The target is an ArsR family DNA-binding transcriptional regulator from Actinomycetes.

Target sequence: MTQHTATRDTAPGAPGPEASGAARCPADGTVPGQDGQDGQEVAELSPAVHAFLKALASPARQRVMLLFARGAELTVGQVAEATGLAQPRASEQLAELRRGGILTSRKDGKTVLHRADKRASAAALAELQAYLQHCC

Starting nanobody binder, numbered sequentially: EVQLLESGGGEVQPGGSLRLSCAASGFTSDYIFESWYRQAPGKQREWVSVILRSGVTQYAESVKGRFTISRDNAKNTLYLQMSSLRAEDTAVYYCAKASQSYSGGSYSYWGQGTLVTVKP

Here is the predicted structure of the unmutated complex.
């Protein structure tokens, strides 16, 4: 009966599934050597965060991203105009930014308009931050 | 009707400076950005710089640190301050103003151009 370990109630479980968003320091409940195996799989960034980082890793794409400040919506042709890129190149950059969750698109008649996807970007940033807090 | 008129071109020696102006007249619809392009003899028109409605600016690598784009909203005038000019900057310079309609179309308005000649 008294084998009821208090570790079950140690951390107020406010944040994510690993619940290591407790107060400040993640080293509180971790017991070294509990794994017992050298083959422990290291957590990897999700595909969404990986695509996000890949999309951001280009200075050219960073310059394209700035066009979408303050809710701007732009066609491929307008992006080409604003950057001096040939239209196929502008289309490629926009596709990478969509795959990375940085931009989204919608149709307006026959026209495709691109805009910042603040929700997907914020989700990717939050996931990256959680990852770094666990690994570091 | 929106009209764009560039001015301020001329002859200048290498290392010199010029300031180009692009005055807009007529109804101004919502614009997205304004830009400068240039076309040297026998070459394709090339992008030089852009200024967004937010005030963000971008430049072609060949002009970074030497050219500055700016806008005076009260005068509805776009500027390009050019310094440390080189022979390869010789071109006709055009301003452009991009707008977007509610139906998703876009209109770009172009000026007639102003000639900049950099000679030794």
């Amino acid at each position: 009966m008294t084998q009821h370990t208090a570790t079950r109630d140690t951390a107020p479980g406010a944040p994510g599934p690993e619940a290591s968003g407790a107060a400040r320091c993640p080293a509180d409940g971790t017991v070294p050597g509990q794994d017992g195996q050298d083959g422990q799989e290291v957590a990897e960034l999700s595909p969404a965060v990986h695509a996000f980082l890949k999309a951001l890793a280009s200075p050219a794409r960073q310059r394209v991203m700035l066009l979408f400040a303050r809710g701007a919506e732009l066609t491929v042709g307008q992006v080409a105009e604003a950057t001096g890129l040939a239209q196929p190149r502008a289309s490629e950059q926009l596709a990478e930014l969509r795959r990375g969750g940085i931009l989204t698109s919608r149709k307006d008649g026959k026209t495709v308009l691109h805009r910042a996807d603040k929700r997907a970007s914020a989700a990717a940033l939050a996931e990256l931050q959680a990852y770094l807090q666990h690994c570091c | 009707e929106v009209q764009l008129l560039e001015s301020g071109g001329g002859e200048v020696q290498p290392g010199g400076s010029l300031r180009l102006s692009c005055a807009a007249s007529g109804f101004t619809s919502d614009y997205i950005f304004e830009s400068w392009y240039r076309q040297a003899p026998g070459k394709q028109r090339e992008w030089v710089s852009v200024i967004l409605r937010s005030g963000v600016t971008q430049y072609a690598e060949s002009v970074k640190g030497r050219f500055t784009i700016s806008r005076d909203n009260a005068k509805n005038t776009l500027y390009l301050q050019m310094s440390s000019l080189r022979a390869e900057d010789t071109a006709v310079y055009y301003c452009a103003k991009a707008s977007q309609s509610y139906s998703g179309g876009s209109y770009s308005y172009w000026g007639q151009g102003t000639l900049v000649t950099v000679k030794p």

All structures and outcomes here are computed predictions, with nothing measured in a lab.

## Trial 1

Q: Are leucine in place of Ile32, methionine in place of Gln58 and proline in place of Tyr107 predicted to weaken the nanobody's binding?

A: No, they are predicted to strengthen it, giving the current lead. In CDR1, Leu32 keeps contact with target Leu74 and adds Ala72. In CDR2, Met58 still lies against target Arg63 but loses glutamine's hydrogen bond to its backbone. Position 107 in CDR3 has no lasting contact either way. Elsewhere, binder Ser103 gains a backbone hydrogen bond to target Asp108, and binder Trp47 stops packing against target Ala82. No single mutation can be credited.

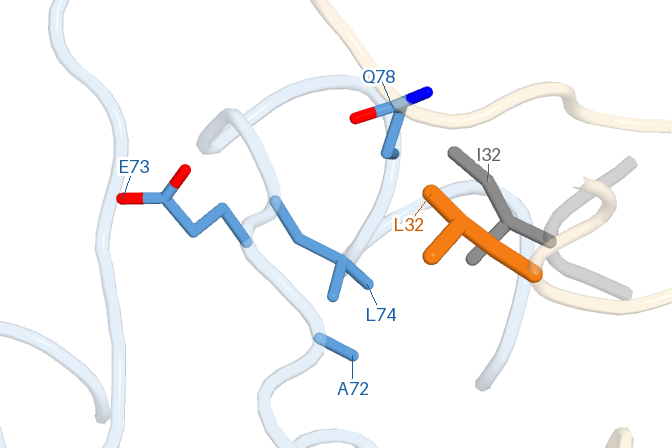
Leucine in place of Ile32 near target Ala72 and Leu74, with the old side chain gray, the new orange and the target blue. In every panel, a dashed line is a polar contact in that particular model; the discussion ignores those that don't recur across predictions.

## Trial 2

Q: Is phenylalanine in place of Arg53 expected to enhance or reduce affinity?

A: It is expected to reduce it sharply. Arg53 in CDR2 only grazes target Arg70, yet the variant cannot be placed reliably. That faint contact does not explain the loss.

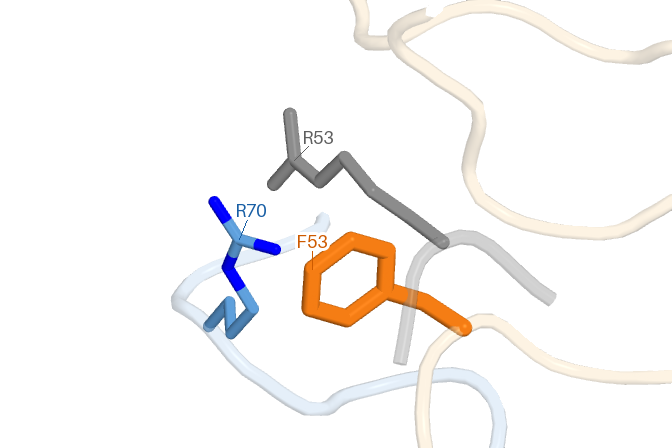
Phenylalanine in place of Arg53, beside target Arg70.

## Trial 3

Q: Will leucine in place of Arg53 and glycine in place of Ser101 let the modelled binder engage more strongly?

A: No, less strongly in the prediction. Ser101 in CDR3 hydrogen-bonds to target Gln78, while the variant has no dependable placement. Glycine removes the hydroxyl and may loosen the loop, but losing Arg53 could also matter.

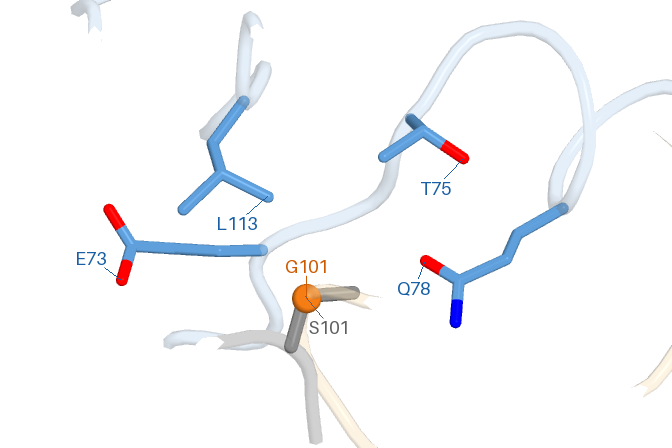
Glycine in place of Ser101, near target Thr75 and Gln78.

## Trial 4

Q: Does glycine in place of Met58 reduce predicted affinity?

A: Yes, predicted affinity falls steeply, and the binder's position becomes uncertain. Methionine and glutamine both rest against target Arg63, so this site probably needs a side chain long enough to reach it.

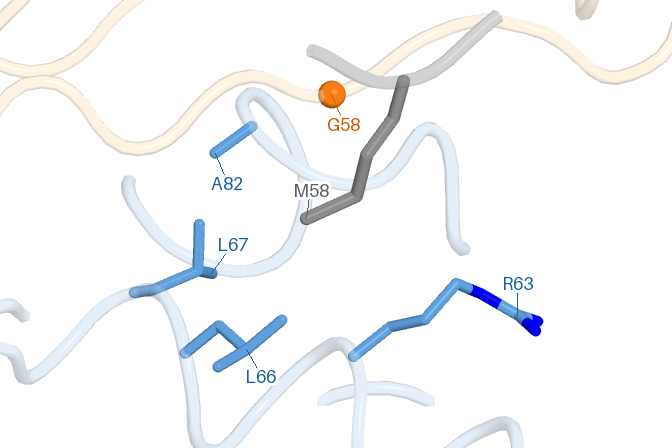
Glycine in place of Met58, near target Arg63 and Leu66.

## Trial 5

Q: Do asparagine in place of Phe33, threonine in place of Ser54 and arginine in place of Ser106 weaken computed binding?

A: Yes, computed binding weakens greatly, with no reliable arrangement. In the current lead, Phe33 in CDR1 covers target Glu81 and Ala82, Ser54 in CDR2 brushes target Arg70, and Ser106 in CDR3 hydrogen-bonds to target Gln78. Losing the aromatic ring is a plausible cause, though it is not isolated.

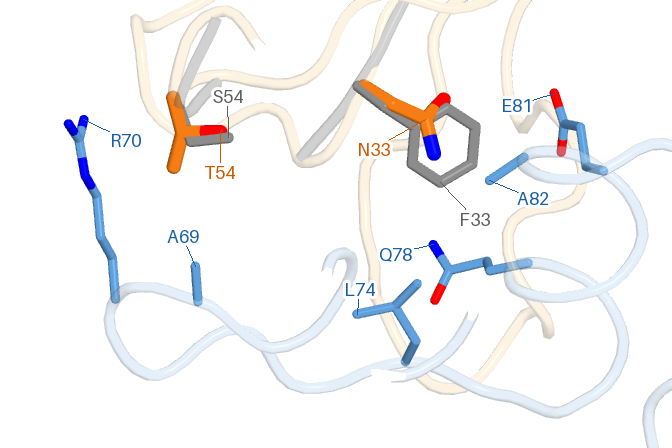
Asparagine in place of Phe33 and threonine in place of Ser54, overlaid on the earlier pose near target Arg70, Glu81 and Ala82.

## Trial 6

Q: Is phenylalanine in place of Ala98 expected to be affinity-enhancing or affinity-reducing?

A: It is expected to be reducing. Unlike alanine, this CDR3 ring reaches target Glu81. That glutamate loses its hydrogen bond with binder Ser108 and trades packing for a hydrogen bond with binder Tyr37. Binder Lys64 also approaches the like-charged target Arg63. The bulk may disturb an existing fit.

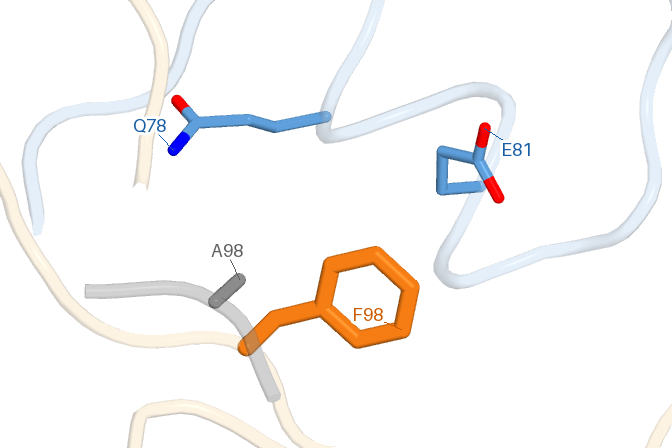
Phenylalanine in place of Ala98, near target Gln78 and Glu81.

## Trial 7

Q: Will glutamine in place of Met58, aspartate in place of Ser99 and proline in place of Ser103 strengthen predicted engagement?

A: No, predicted engagement is weaker. Gln58 regains its hydrogen bond to the backbone of target Arg63, but CDR3 loses those from binder Ser99 to target Gln78, binder Ser103 to target Asp108 and binder Gln100 to target Glu73. Proline cannot donate a backbone hydrogen bond. The CDR3 losses may together outweigh the gain.

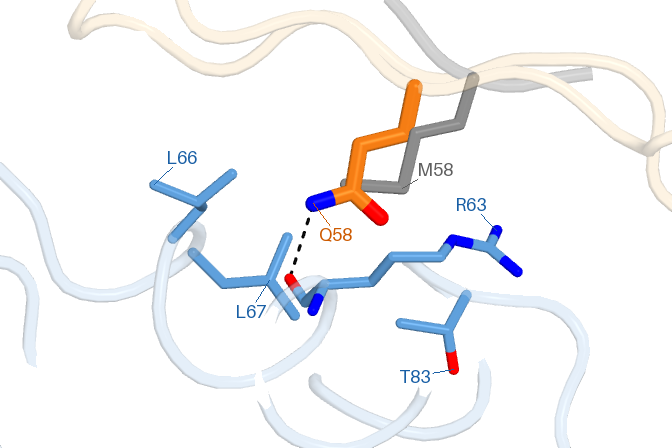
Glutamine in place of Met58, near target Arg63 and Leu66.

## Trial 8

Q: Does isoleucine in place of Val56 reduce modelled affinity?

A: No, modelled affinity increases, and this becomes the current lead. Valine at this CDR2 position hardly reaches target Leu66, whereas isoleucine settles against it. The extra carbon probably improves the hydrophobic fit.

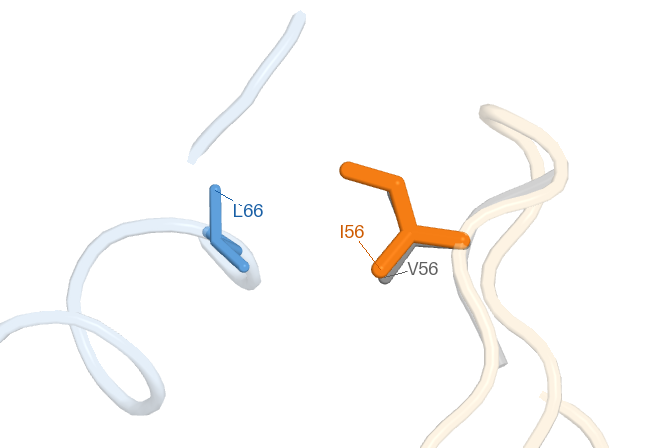
Isoleucine in place of Val56, beside target Leu66.

## Trial 9

Q: With Ile56 present, does phenylalanine in place of Arg53 weaken predicted binding?

A: Yes, predicted binding is much weaker. The ring lies against target Arg70, which the binder's arginine only skims. The contacts leave the loss unexplained, and show that added packing need not help.

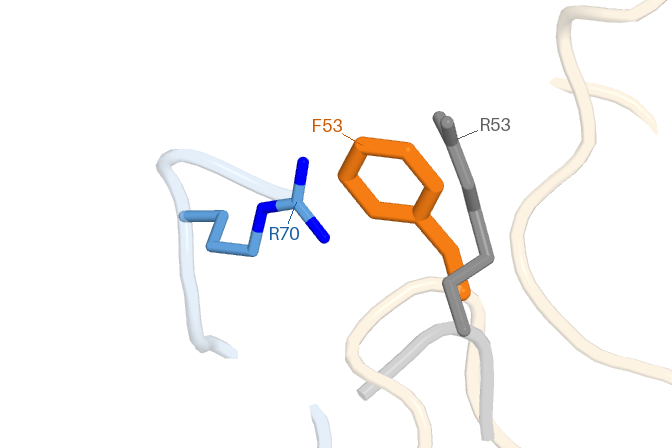
Phenylalanine in place of Arg53, with target Arg70.

## Trial 10

Q: Are glutamine in place of Glu34, phenylalanine in place of Arg53 and alanine in place of Ser106 expected to enhance or reduce affinity?

A: They are expected to reduce it greatly. Position 34 in CDR1 makes no persistent contact before or after, and Phe53 makes none. Position 106 shifts its light touch from target Gln78 to Glu81. Phe53 is the likeliest cause, being harmful alone.

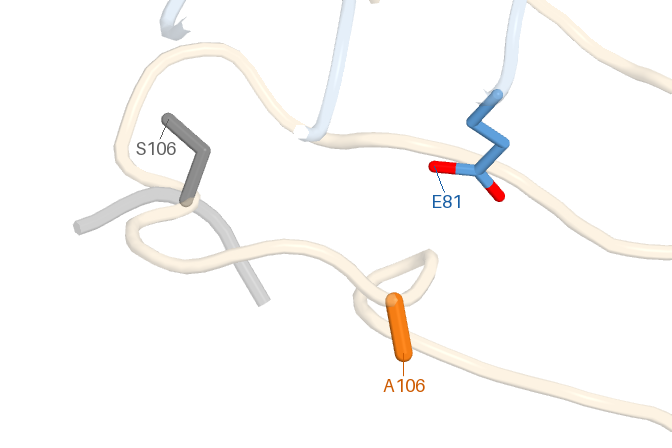
Alanine in place of Ser106 near target Glu81, with the old binder overlaid on the new pose.

## Trial 11

Q: Will phenylalanine in place of Arg53, threonine in place of Ser54 and alanine in place of Ser106 let the modelled binder engage more strongly?

A: No, it is predicted to engage far less strongly. The replaced residues have faint contacts at most, and the variant's placement is unresolved. Phe53 could mask any benefit from its companions.

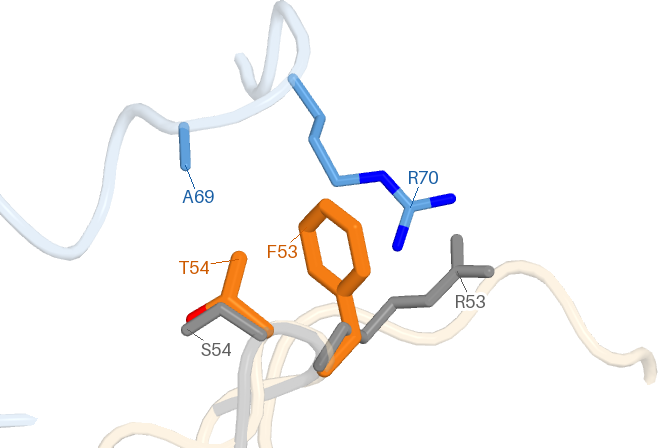
Phenylalanine in place of Arg53 and threonine in place of Ser54, overlaid on the earlier pose near target Ala69 and Arg70.

## Trial 12

Q: Do phenylalanine in place of Arg53, valine in place of Ser99 and alanine in place of Ser106 reduce computed affinity?

A: Yes, computed affinity drops heavily. Both serines lightly touch target Gln78, and the variant's contacts cannot be assigned. Phe53 is again the main suspect, leaving valine's own effect unknown.

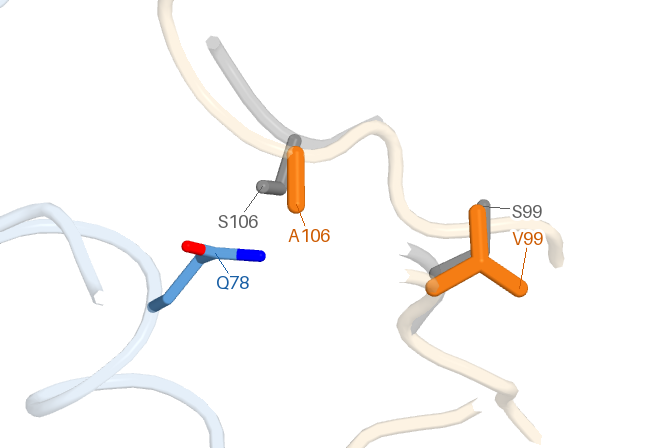
Valine in place of Ser99 and alanine in place of Ser106, overlaid on the earlier pose near target Gln78.

## Trial 13

Q: Does phenylalanine in place of Ser29 weaken modelled binding?

A: Yes, modelled binding weakens severely, and no clear docking emerges. Ser29 in CDR1 has no stable target contact, so contacts offer no explanation. A large ring might alter the loop's shape.

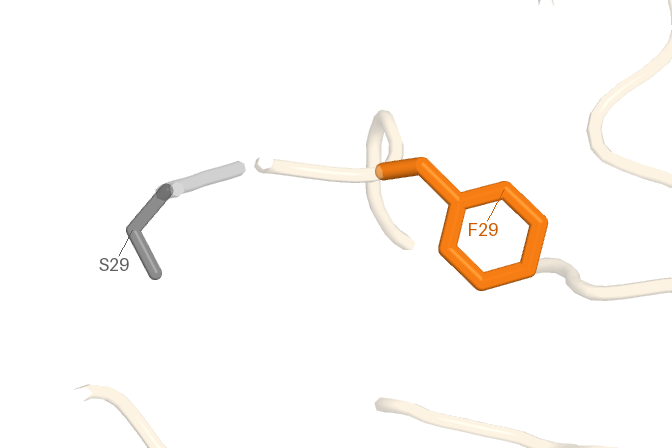
Phenylalanine in place of Ser29, overlaid on the earlier pose with no target residue nearby.

## Trial 14

Q: Are arginine in place of Tyr102 and alanine in place of Ser106 expected to enhance or reduce affinity?

A: They are expected to enhance it, and both CDR3 mutations join the current lead. Tyr102 grazes target Asp108, whereas Arg102 holds no lasting contact. Position 106 brushes target Gln78 either way. These contacts do not account for the gain.

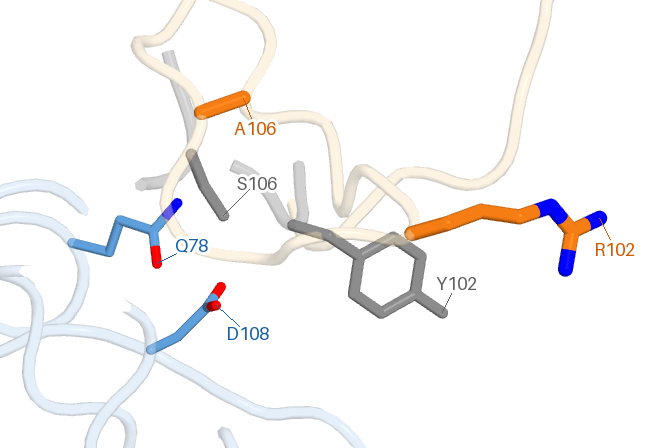
Arginine in place of Tyr102 and alanine in place of Ser106, with target Gln78 and Asp108.

## Trial 15

Q: Will threonine in place of Ser54 strengthen predicted engagement?

A: Yes, predicted engagement is stronger, making this the current lead. Threonine rests against target Arg70, which serine scarcely reaches, and binder Arg53 gains a hydrogen bond to that residue's backbone. The added methyl group may help seat CDR2. Other mutations apparently obscure this benefit in trials 5 and 11, although the backgrounds also differ.

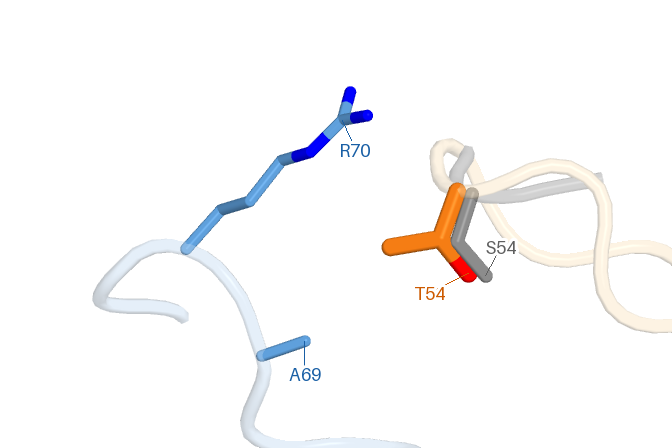
Threonine in place of Ser54, near target Ala69 and Arg70.

## Trial 16

Q: Does phenylalanine in place of Leu52 reduce predicted affinity?

A: Yes, predicted affinity decreases sharply. Leu52 in CDR2 nestles against target Leu66 and Leu67, while the variant has no trustworthy placement. Both side chains are hydrophobic, so the ring's size or shape is probably at fault.

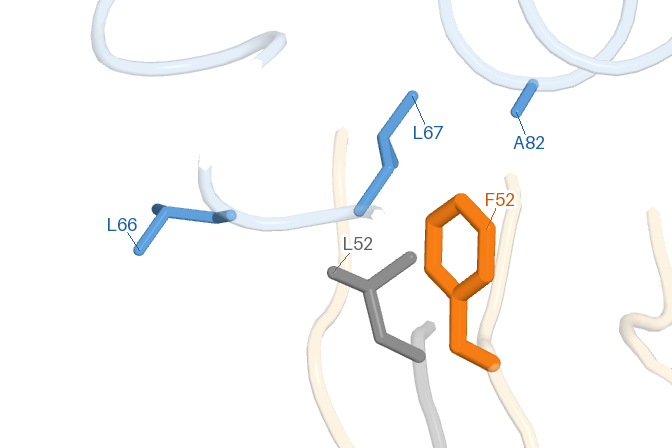
Phenylalanine in place of Leu52, near target Leu66, Leu67 and Ala82.

## Trial 17

Q: Does histidine in place of Gly104 weaken computed binding?

A: No, computed binding looks about the same, and the mutation is not kept. Gly104 in CDR3 skims target Thr75, Asp108, Thr111 and Leu113, while histidine leans on Leu113. The site seems to have room for it, without benefit.

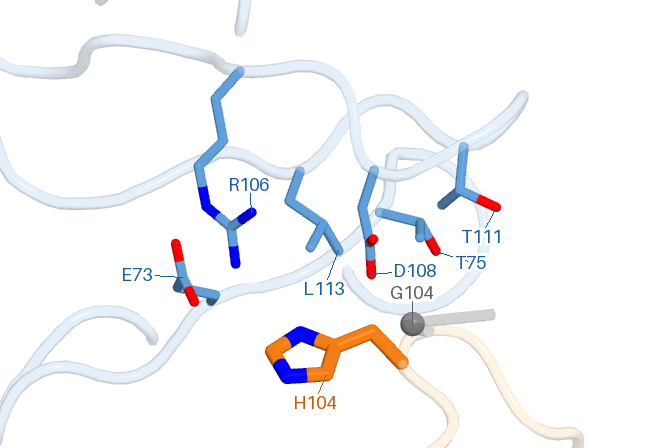
Histidine in place of Gly104, near target Thr75, Asp108, Thr111 and Leu113.

## The resulting design

The best design comes from trial 15 and is predicted to bind far better than the start. It carries Leu32, Thr54, Ile56, Met58, Arg102, Ala106 and Pro107.

Final sequence: EVQLLESGGGEVQPGGSLRLSCAASGFTSDYLFESWYRQAPGKQREWVSVILRTGITMYAESVKGRFTISRDNAKNTLYLQMSSLRAEDTAVYYCAKASQSRSGGAPSYWGQGTLVTVKP

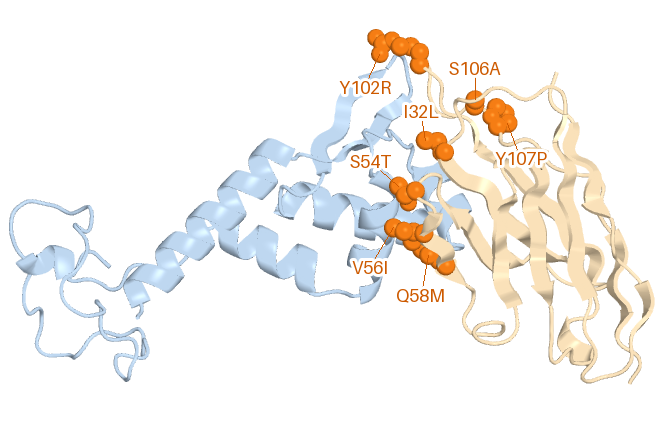
The final complex, with the target pale blue, the binder pale orange and side chains that differ from the start as orange spheres.

## What this target wants

The predictions favor nonaromatic hydrophobic side chains against the target helix bearing Arg63, Leu66 and Leu67, supplied by binder Leu52, Ile56 and Met58. At target Arg70, they favor binder Arg53 hydrogen-bonding to the backbone and Thr54 packing alongside.

The target's stretch from Gln78 to Gly84 is covered by binder Phe33, Trp47 and Val50. Framework residues Tyr37 and Trp47 hydrogen-bond to the backbone of target Glu81 and Ala82, respectively. Binder Ser108 offers a small polar partner to target Glu81, and binder Leu32 a hydrophobic one to target Leu74.

The predictions disfavor phenylalanine at binder positions 29, 52, 53 and 98, and glycine at 58. Where single mutations help, they add just one carbon to a side chain already close to the target.